# Shaping a nanobody against a pyrrolo-quinoline quinone repeat protein

The starting design is a 119-residue nanobody that sits across strands and adjoining loops of its target, a pyrrolo-quinoline quinone repeat domain-containing protein from Chloroflexota. All structures and binding changes here come from a computational model, and none is measured.

Target, possibly a single domain of the protein: MSGSVYIGSEDFTLRAFDSATGTPLWSYLTGGQVLGGPTATSSAVYFGSNDNNVYALDASTGANLWTVDRQRKWDTFGPENKRDYCR

Starting binder: QVQLQESGGGLVQSGGSLRLSCAASRNISSLFVVGWYRQAPGNQRELVASINKDDNTFYVDSVKGRFTISRDIAENTVYLQMNSLNPEDTAVYYCKGLRRGGRFVDSYWGKGTQVTVSS

The predicted pose of the binder on its target:
């Protein structure tokens, strides 16, 4: 872990804090409640939101790296799509 | 800076309906999420329903099927239609707007409107 703590919240945000001091570093707004625990690497944090998206953010800045609709049909993902793969 | 003003509260009989309005002082489309919250005496403020910039909605279980959140961008207003009200719905209802800021989220609260449901 990068020395940051990431907390999801019912206030629709993912918040980052310095693990040593508790100082707020950044927060990221989603369209729904963030109730599950995020998964983090040294460079990125990944989490789900009740807006039906999965988010990846830069661990140091909170900038969005990508967002994917978790309810989206997987056939738009190309050959790794589970439906296409099973054909 | 966004200012939010709730209206439409009042006294209603059990089984009745009310429509709450949350008017924004600026373009409501700048708000990524707008939510309705309520606070009964002695309780914490709790989320009731929300709508985001893509018109995706969320409702807590206790109001699902009875309450409908919607927005009208031209009028800069978010509505909460409340049907089949019961005394447990009695609370001060607050509108909250959320916007992405620089490093942190900006939030804006209205001042609240009282809803009272008599048995």
């Amino acid at each position: 872990m990068s020395g940051s703590v990431y907390i999801g919240s019912e206030d629709f945000t993912l918040r980052a804090f310095d693990s040593a001091t508790g100082t707020p570093l950044w927060s990221y707004l989603t369209g729904g409640q963030v109730l599950g625990g995020p998964t983090a690497t040294s460079s990125a944090v990944y989490f789900g939101s009740n807006d039906n998206n999965v988010y990846a953010l830069d661990a140091s800045t909170g900038a969005n790296l990508w967002t994917v609709d978790r309810q989206r049909k997987w056939d738009t993902f190309g050959p790794e799509n589970k439906r296409d793969y099973c054909r | 800076q966004v200012q939010l003003q709730e209206s439409g509260g009042g006294l209603v009989q059990s089984g009745g309906s009310l429509r709450l309005s949350c008017a924004a002082s600026r373009n409501i489309s700048s708000l990524f999420v707008v939510g309705w919250y309520r606070q009964a005496p002695g309780n914490q403020r709790e989320l009731v329903a929300s709508i985001n910039k893509d018109d995706n909605t969320f409702y807590v279980d206790s109001v699902k099927g009875r309450f409908t959140i919607s927005r009208d961008i031209a009028e800069n207003t978010v509505y909460l239609q409340m049907n089949s009200l019961n005394p447990e719905d009695t609370a001060v209802y607050y509108c909250k707007g959320l916007r992405r800021g620089g490093r942190f989220v900006d939030s804006y609260w209205g001042k609240g409107t009282q809803v009272t449901v008599s048995s």

Numbering is sequential along each chain, without an antibody scheme.

The binder's third binding loop, CDR3, lies along a target strand. Its R100 hydrogen-bonds to target Y28 and the backbone of L29, its R103 and V105 make backbone hydrogen bonds with target S27, and its F104 rests on target P24, L25 and W26. Binder V33, L47, S50 and L98 surround target F12. Binder F32 covers target L29 through G31, while binder N52 and F58 meet target G31 and Q33, respectively.

Each variant is made from the best design so far, called the parent, and compared with it. All swaps are in the binder.

## 1. F104→P

F104→P in CDR3 is predicted to destabilize the complex. The parent's phenylalanine lies against target P24, L25 and W26, whereas the variant cannot be placed reliably. Proline removes the aromatic surface and restricts the backbone, and either change could disturb this stretch of the loop.

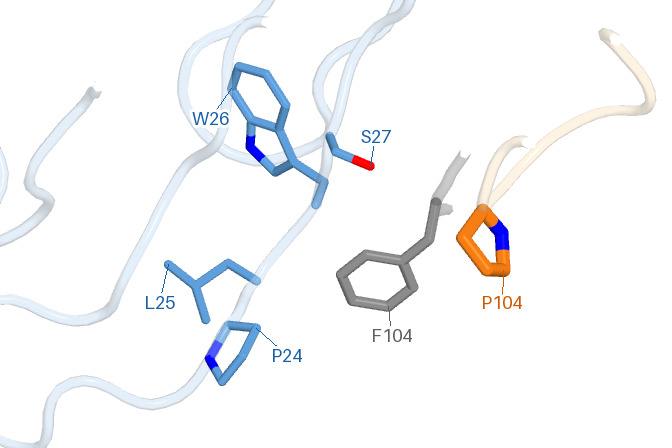
F104→P laid onto the parent's pose, with the old side chain gray, the new one orange, and target P24, L25, W26 and S27 blue. The close-ups each come from a single predicted structure, whose polar contacts are dashed; some don't hold up in repeat predictions, and the text doesn't count them.

## 2. F58→L + R100→A

Predicted affinity is much lower with F58→L + R100→A. In the parent, F58 of CDR2 touches target Q33, and R100 both packs and hydrogen-bonds at target Y28 and L29. The new contacts are uncertain. Alanine lacks arginine's reach and polar tip, but this variant cannot separate the effects of the two swaps.

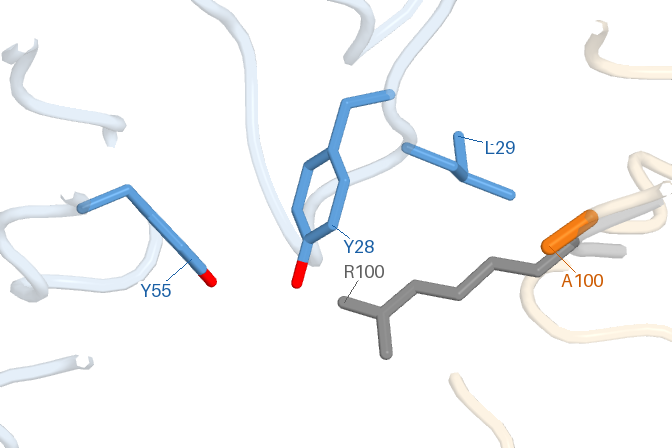
R100→A beside target Y28, L29 and Y55.

## 3. R100→W

R100→W is predicted to destabilize the complex greatly. No dependable arrangement emerges to replace arginine's hold on target Y28 and L29. Tryptophan is large and can donate a hydrogen bond, but its rigid rings probably cannot follow the path of a slender, flexible arginine.

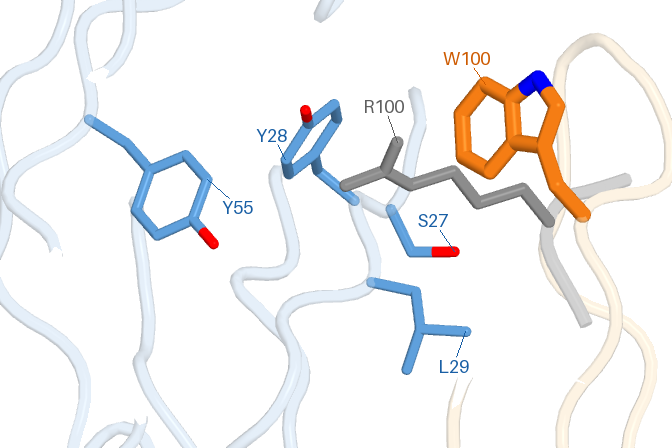
R100→W overlaid on the parent's pose near target S27, Y28, L29 and Y55.

## 4. R103→T

R103→T in CDR3 leaves predicted affinity essentially unchanged, so the parent stays. Threonine gives up the hydrogen bond to the backbone of target L25 and instead leans on target W26. The main-chain hydrogen bond with target S27 survives, which suggests that backbone placement matters more here than positive charge.

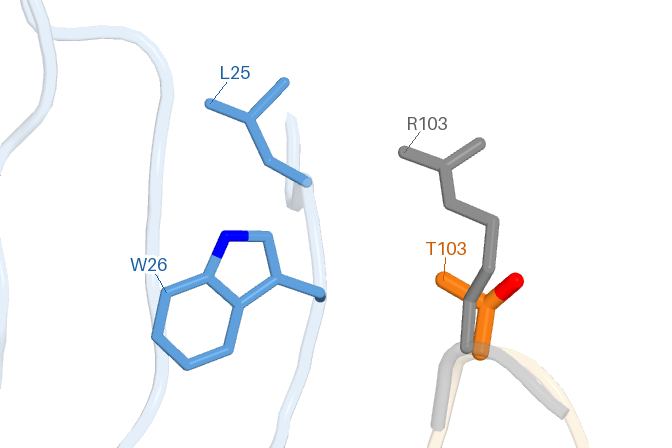
R103→T beside target L25 and W26.

## 5. R100→E

With R100→E, predicted affinity is far lower. The variant's position is unresolved, but the parent's bonds to target Y28 and L29 suggest a reason. Arginine donates hydrogen bonds, whereas the shorter, negatively charged glutamate side chain accepts them and is unlikely to suit the same partners.

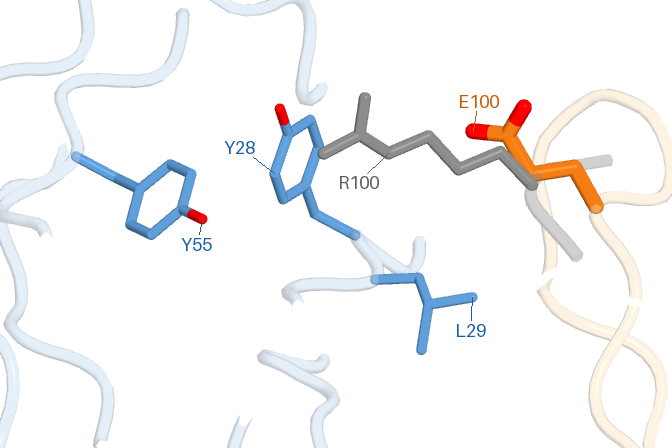
R100→E with target Y28, L29 and Y55.

## 6. R103→F

R103→F lowers predicted affinity. The parent hydrogen-bonds here to the backbone of target L25 and S27, and the variant has no clear placement. Since threonine is tolerated, losing arginine is an unlikely explanation by itself. The bulky ring may instead disturb the backbone pairing.

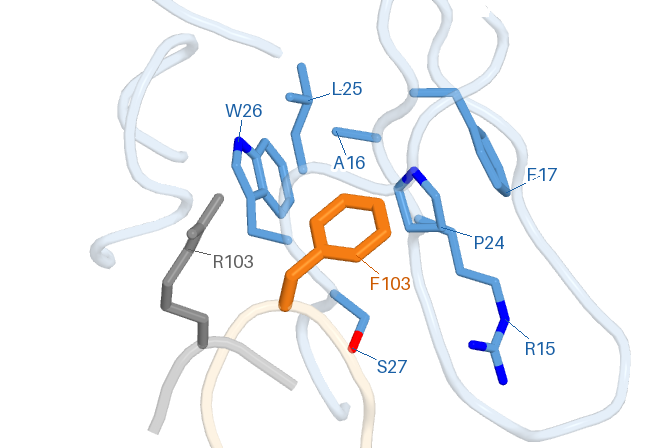
R103→F laid onto the parent's pose among target R15, F17 and P24 through S27.

## 7. R100→L

A large destabilization is predicted for R100→L. Leucine could imitate the nonpolar stem of arginine, but its side chain cannot hydrogen-bond to target Y28 or L29. Although the new contacts remain unknown, hydrophobic packing alone appears insufficient here.

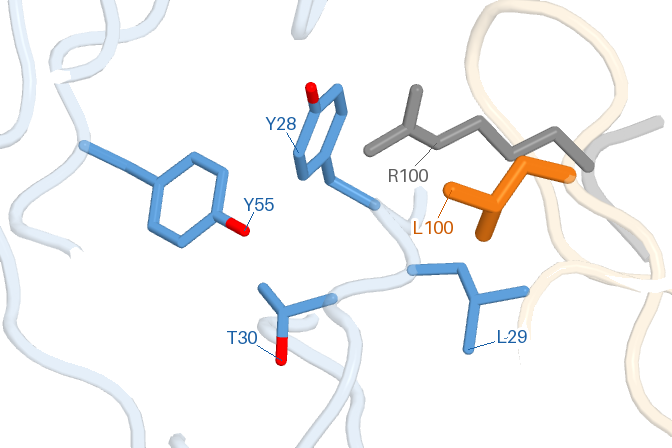
R100→L overlaid on the parent's pose near target Y28, L29, T30 and Y55.

## 8. R100→S

R100→S is predicted to destabilize the complex. Serine is polar but probably too short to reproduce arginine's bonds to target Y28 and L29. Without a reliable structure, contacts cannot explain why it costs less than the other replacements. The starting design remains the parent.

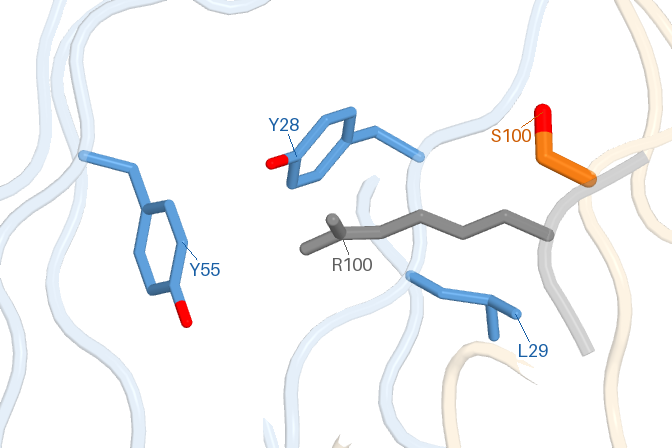
R100→S beside target Y28, L29 and Y55.

## 9. L98→S

L98→S in CDR3 is predicted to stabilize the complex, and this variant becomes the parent. Leucine touches target F12 and L29, while serine keeps only L29. Binder R100 also stops packing against that residue, but binder K96 gains a salt bridge with target D11. A smaller, polar neighbor may let these charges approach, repaying the lost packing.

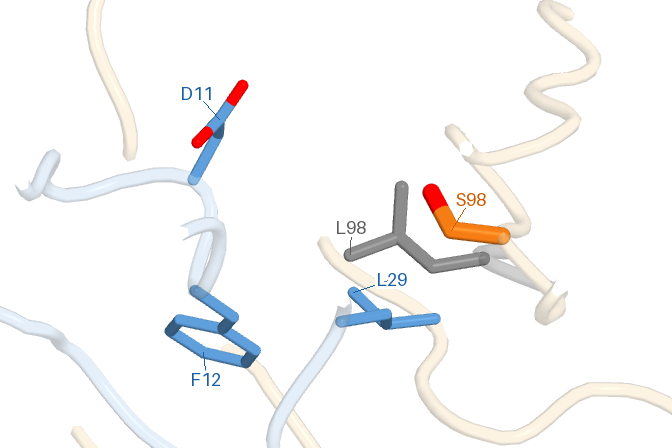
L98→S with target D11, F12 and L29.

## 10. F58→N

Predicted affinity falls sharply with F58→N. In the current parent, this CDR2 ring only grazes target N50, and the variant's contacts cannot be assigned. So light a touch does not explain the loss. The ring may help shape the binder's surface in a way that a small amide cannot.

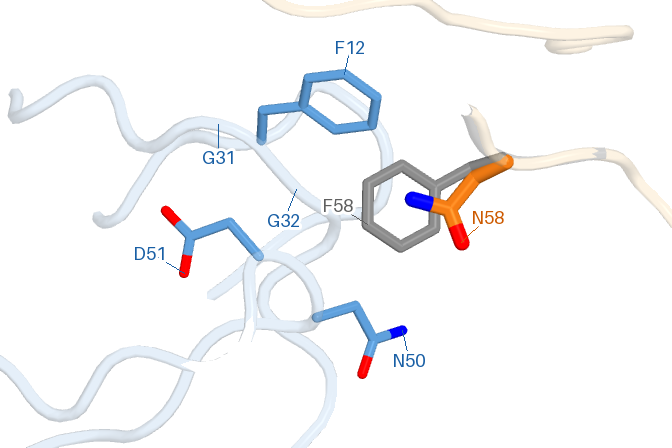
F58→N laid onto the parent's pose near target F12, G31, N50 and D51.

## 11. V105→G

V105→G in CDR3 is predicted to destabilize the complex severely. Valine lies against target S27, Y28 and L29 and makes a backbone hydrogen bond to S27. The variant has no well-defined fit. Glycine could in principle keep that bond, but it removes the packing surface and probably loosens the extended backbone that valine favors.

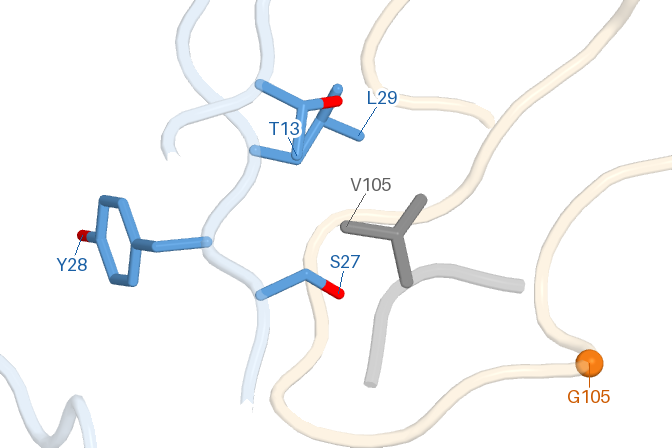
V105→G overlaid on the parent's pose beside target T13, S27, Y28 and L29.

## 12. F104→M

For F104→M, predicted affinity is much lower. It is unclear whether methionine reaches the ring's former partners, target P24, L25 and W26. Methionine is hydrophobic too, but its flexible chain may cover this patch less well than a flat, rigid ring.

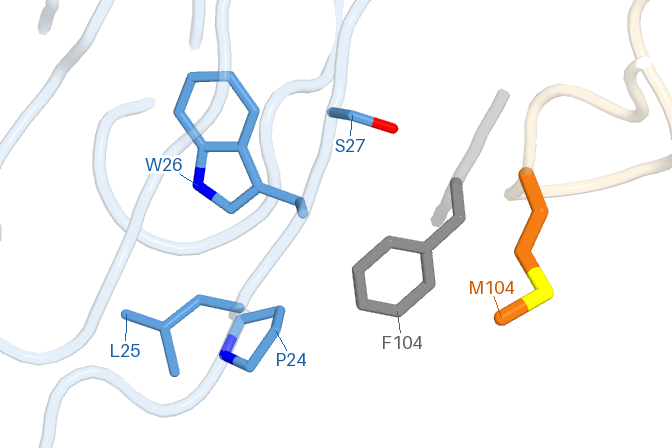
F104→M laid onto the parent's pose against target P24 through S27.

## 13. S50→V

S50→V in CDR2 brings a large drop in predicted affinity. Serine sits against target F12, and the variant cannot be positioned with confidence. Valine might seem a natural partner for an aromatic ring, but its branched side chain may need more room than this spot offers.

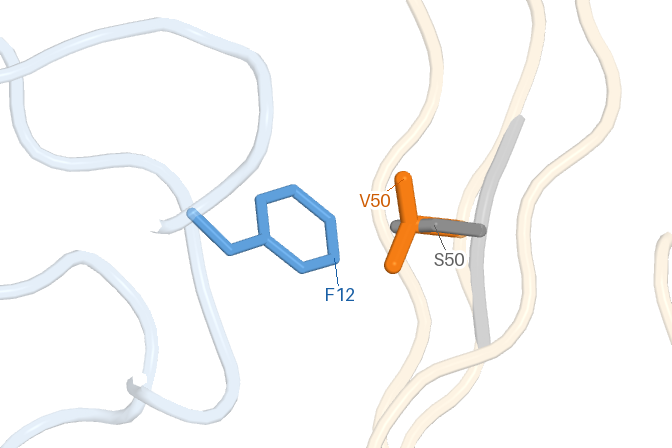
S50→V overlaid on the parent's pose beside target F12.

## 14. S98→K

S98→K is predicted to destabilize the complex strongly. Serine contacts target L29, while lysine's placement is uncertain. A long, positive side chain could crowd the site or disturb the salt bridge between binder K96 and target D11. Serine outperforms both leucine and lysine, consistent with a preference for small size.

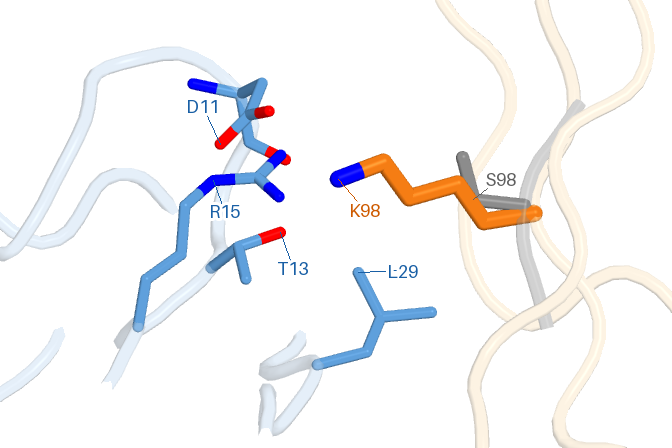
S98→K laid onto the parent's pose near target D11, T13, R15 and L29.

## 15. F104→L

Predicted affinity is far lower after F104→L. No trustworthy structure shows leucine taking over the contacts with target P24, L25 and W26. Proline, methionine and leucine all fall short of phenylalanine, suggesting that this patch needs the ring's breadth and shape as well as its nonpolar character.

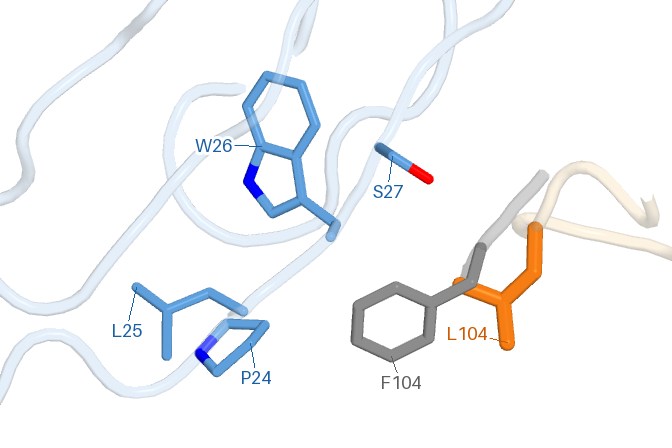
F104→L overlaid on the parent's pose against target P24 through S27.

## 16. N52→T + F58→I

Together, N52→T + F58→I in CDR2 are predicted to destabilize the complex greatly. Binder N52 rests on target G31 and hydrogen-bonds to its backbone, while binder F58 brushes target N50. The new contacts are unresolved. Shorter threonine may miss the bond, or branched isoleucine may fit poorly, but neither swap is tested alone.

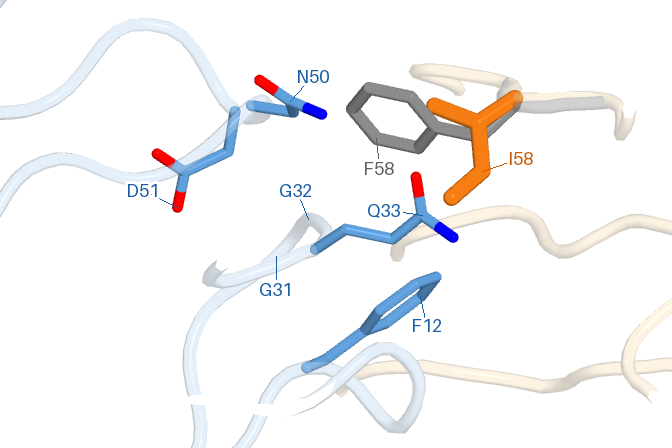
F58→I laid onto the parent's pose near target F12, G31, Q33 and N50.

## 17. F32→L

Predicted affinity is higher with F32→L in CDR1, and the swap joins L98→S in the parent. Leucine keeps the contacts with target L29, T30 and G31, and binder F58 now packs against target F12. The smaller side chain may let the binder settle so that CDR2 fits more closely.

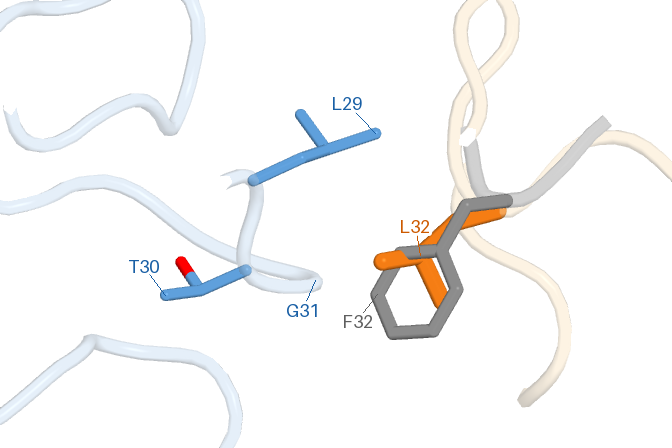
F32→L beside target L29, T30 and G31.

## 18. N56→I + D106→E

N56→I + D106→E is predicted to stabilize the complex, and both swaps are carried forward. In CDR2, asparagine only skims target D51 and N52, whereas isoleucine packs against target D51. In CDR3, neither aspartate nor glutamate at position 106 makes a lasting target contact. The added packing is a plausible cause, but the pairing prevents crediting either swap.

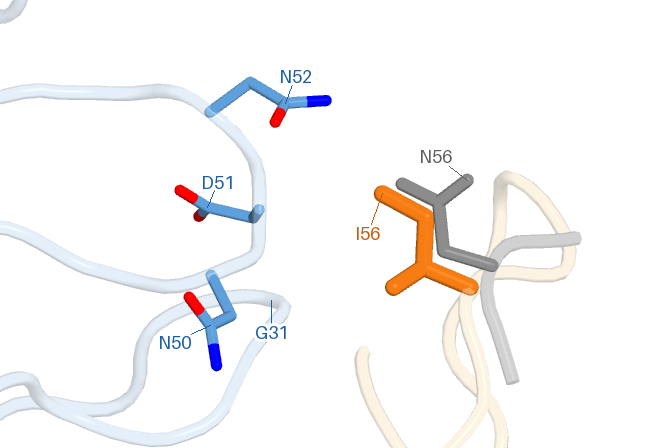
N56→I with target G31, N50, D51 and N52.

## 19. L32→F

L32→F, which restores the original CDR1 residue, gives much lower predicted affinity, so leucine stays. The parent's leucine touches target L29 and T30, and the variant's fit is uncertain. The result agrees with variant 17 and suggests that the ring is too bulky here.

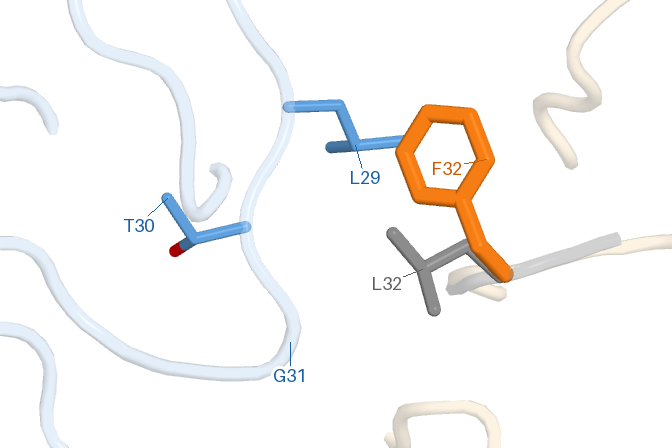
L32→F overlaid on the parent's pose beside target L29, T30 and G31.

## What this target wants from a binder

The best design is variant 18, carrying F32→L + N56→I + L98→S + D106→E. Its predicted affinity is far higher than that of the starting design, and its interface is modelled with moderate confidence.

Final binder: QVQLQESGGGLVQSGGSLRLSCAASRNISSLLVVGWYRQAPGNQRELVASINKDDITFYVDSVKGRFTISRDIAENTVYLQMNSLNPEDTAVYYCKGSRRGGRFVESYWGKGTQVTVSS

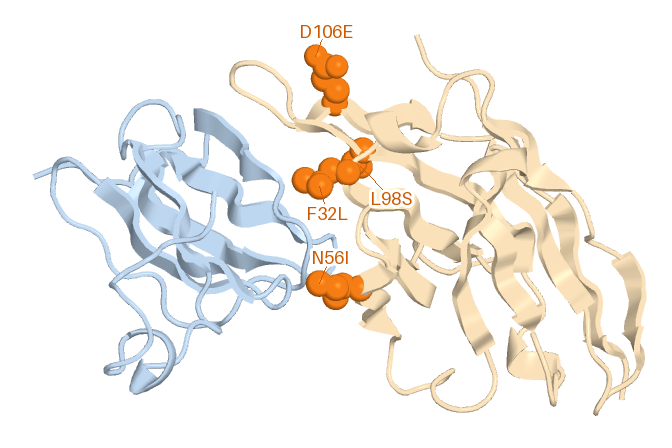
The final complex, with the target pale blue, the binder pale orange and side chains that differ from the start as orange spheres.

The predictions favor a CDR3 that follows the target from P24 to L29. Binder R100 supplies long-reaching hydrogen bonds to target Y28 and L29, binder F104 lays a ring across target P24 through W26, and binder V105 combines packing with a backbone bond to target S27. Binder position 103 accepts arginine or threonine, both of which preserve the backbone pairing.

Around target F12 and L29, the predictions favor modest size in the binder: leucine over phenylalanine at 32, and serine at 50 and 98, the latter accompanied by a salt bridge from binder K96 to target D11. They also favor keeping binder F58. Support for binder N52, I56 and E106 is less direct, since those positions change only in paired swaps.

The changes to avoid, by these predictions, are replacing R100, removing the ring at 58 or 104, stripping the side chain from 105, putting phenylalanine at 103, and adding bulk at 32, 50 or 98.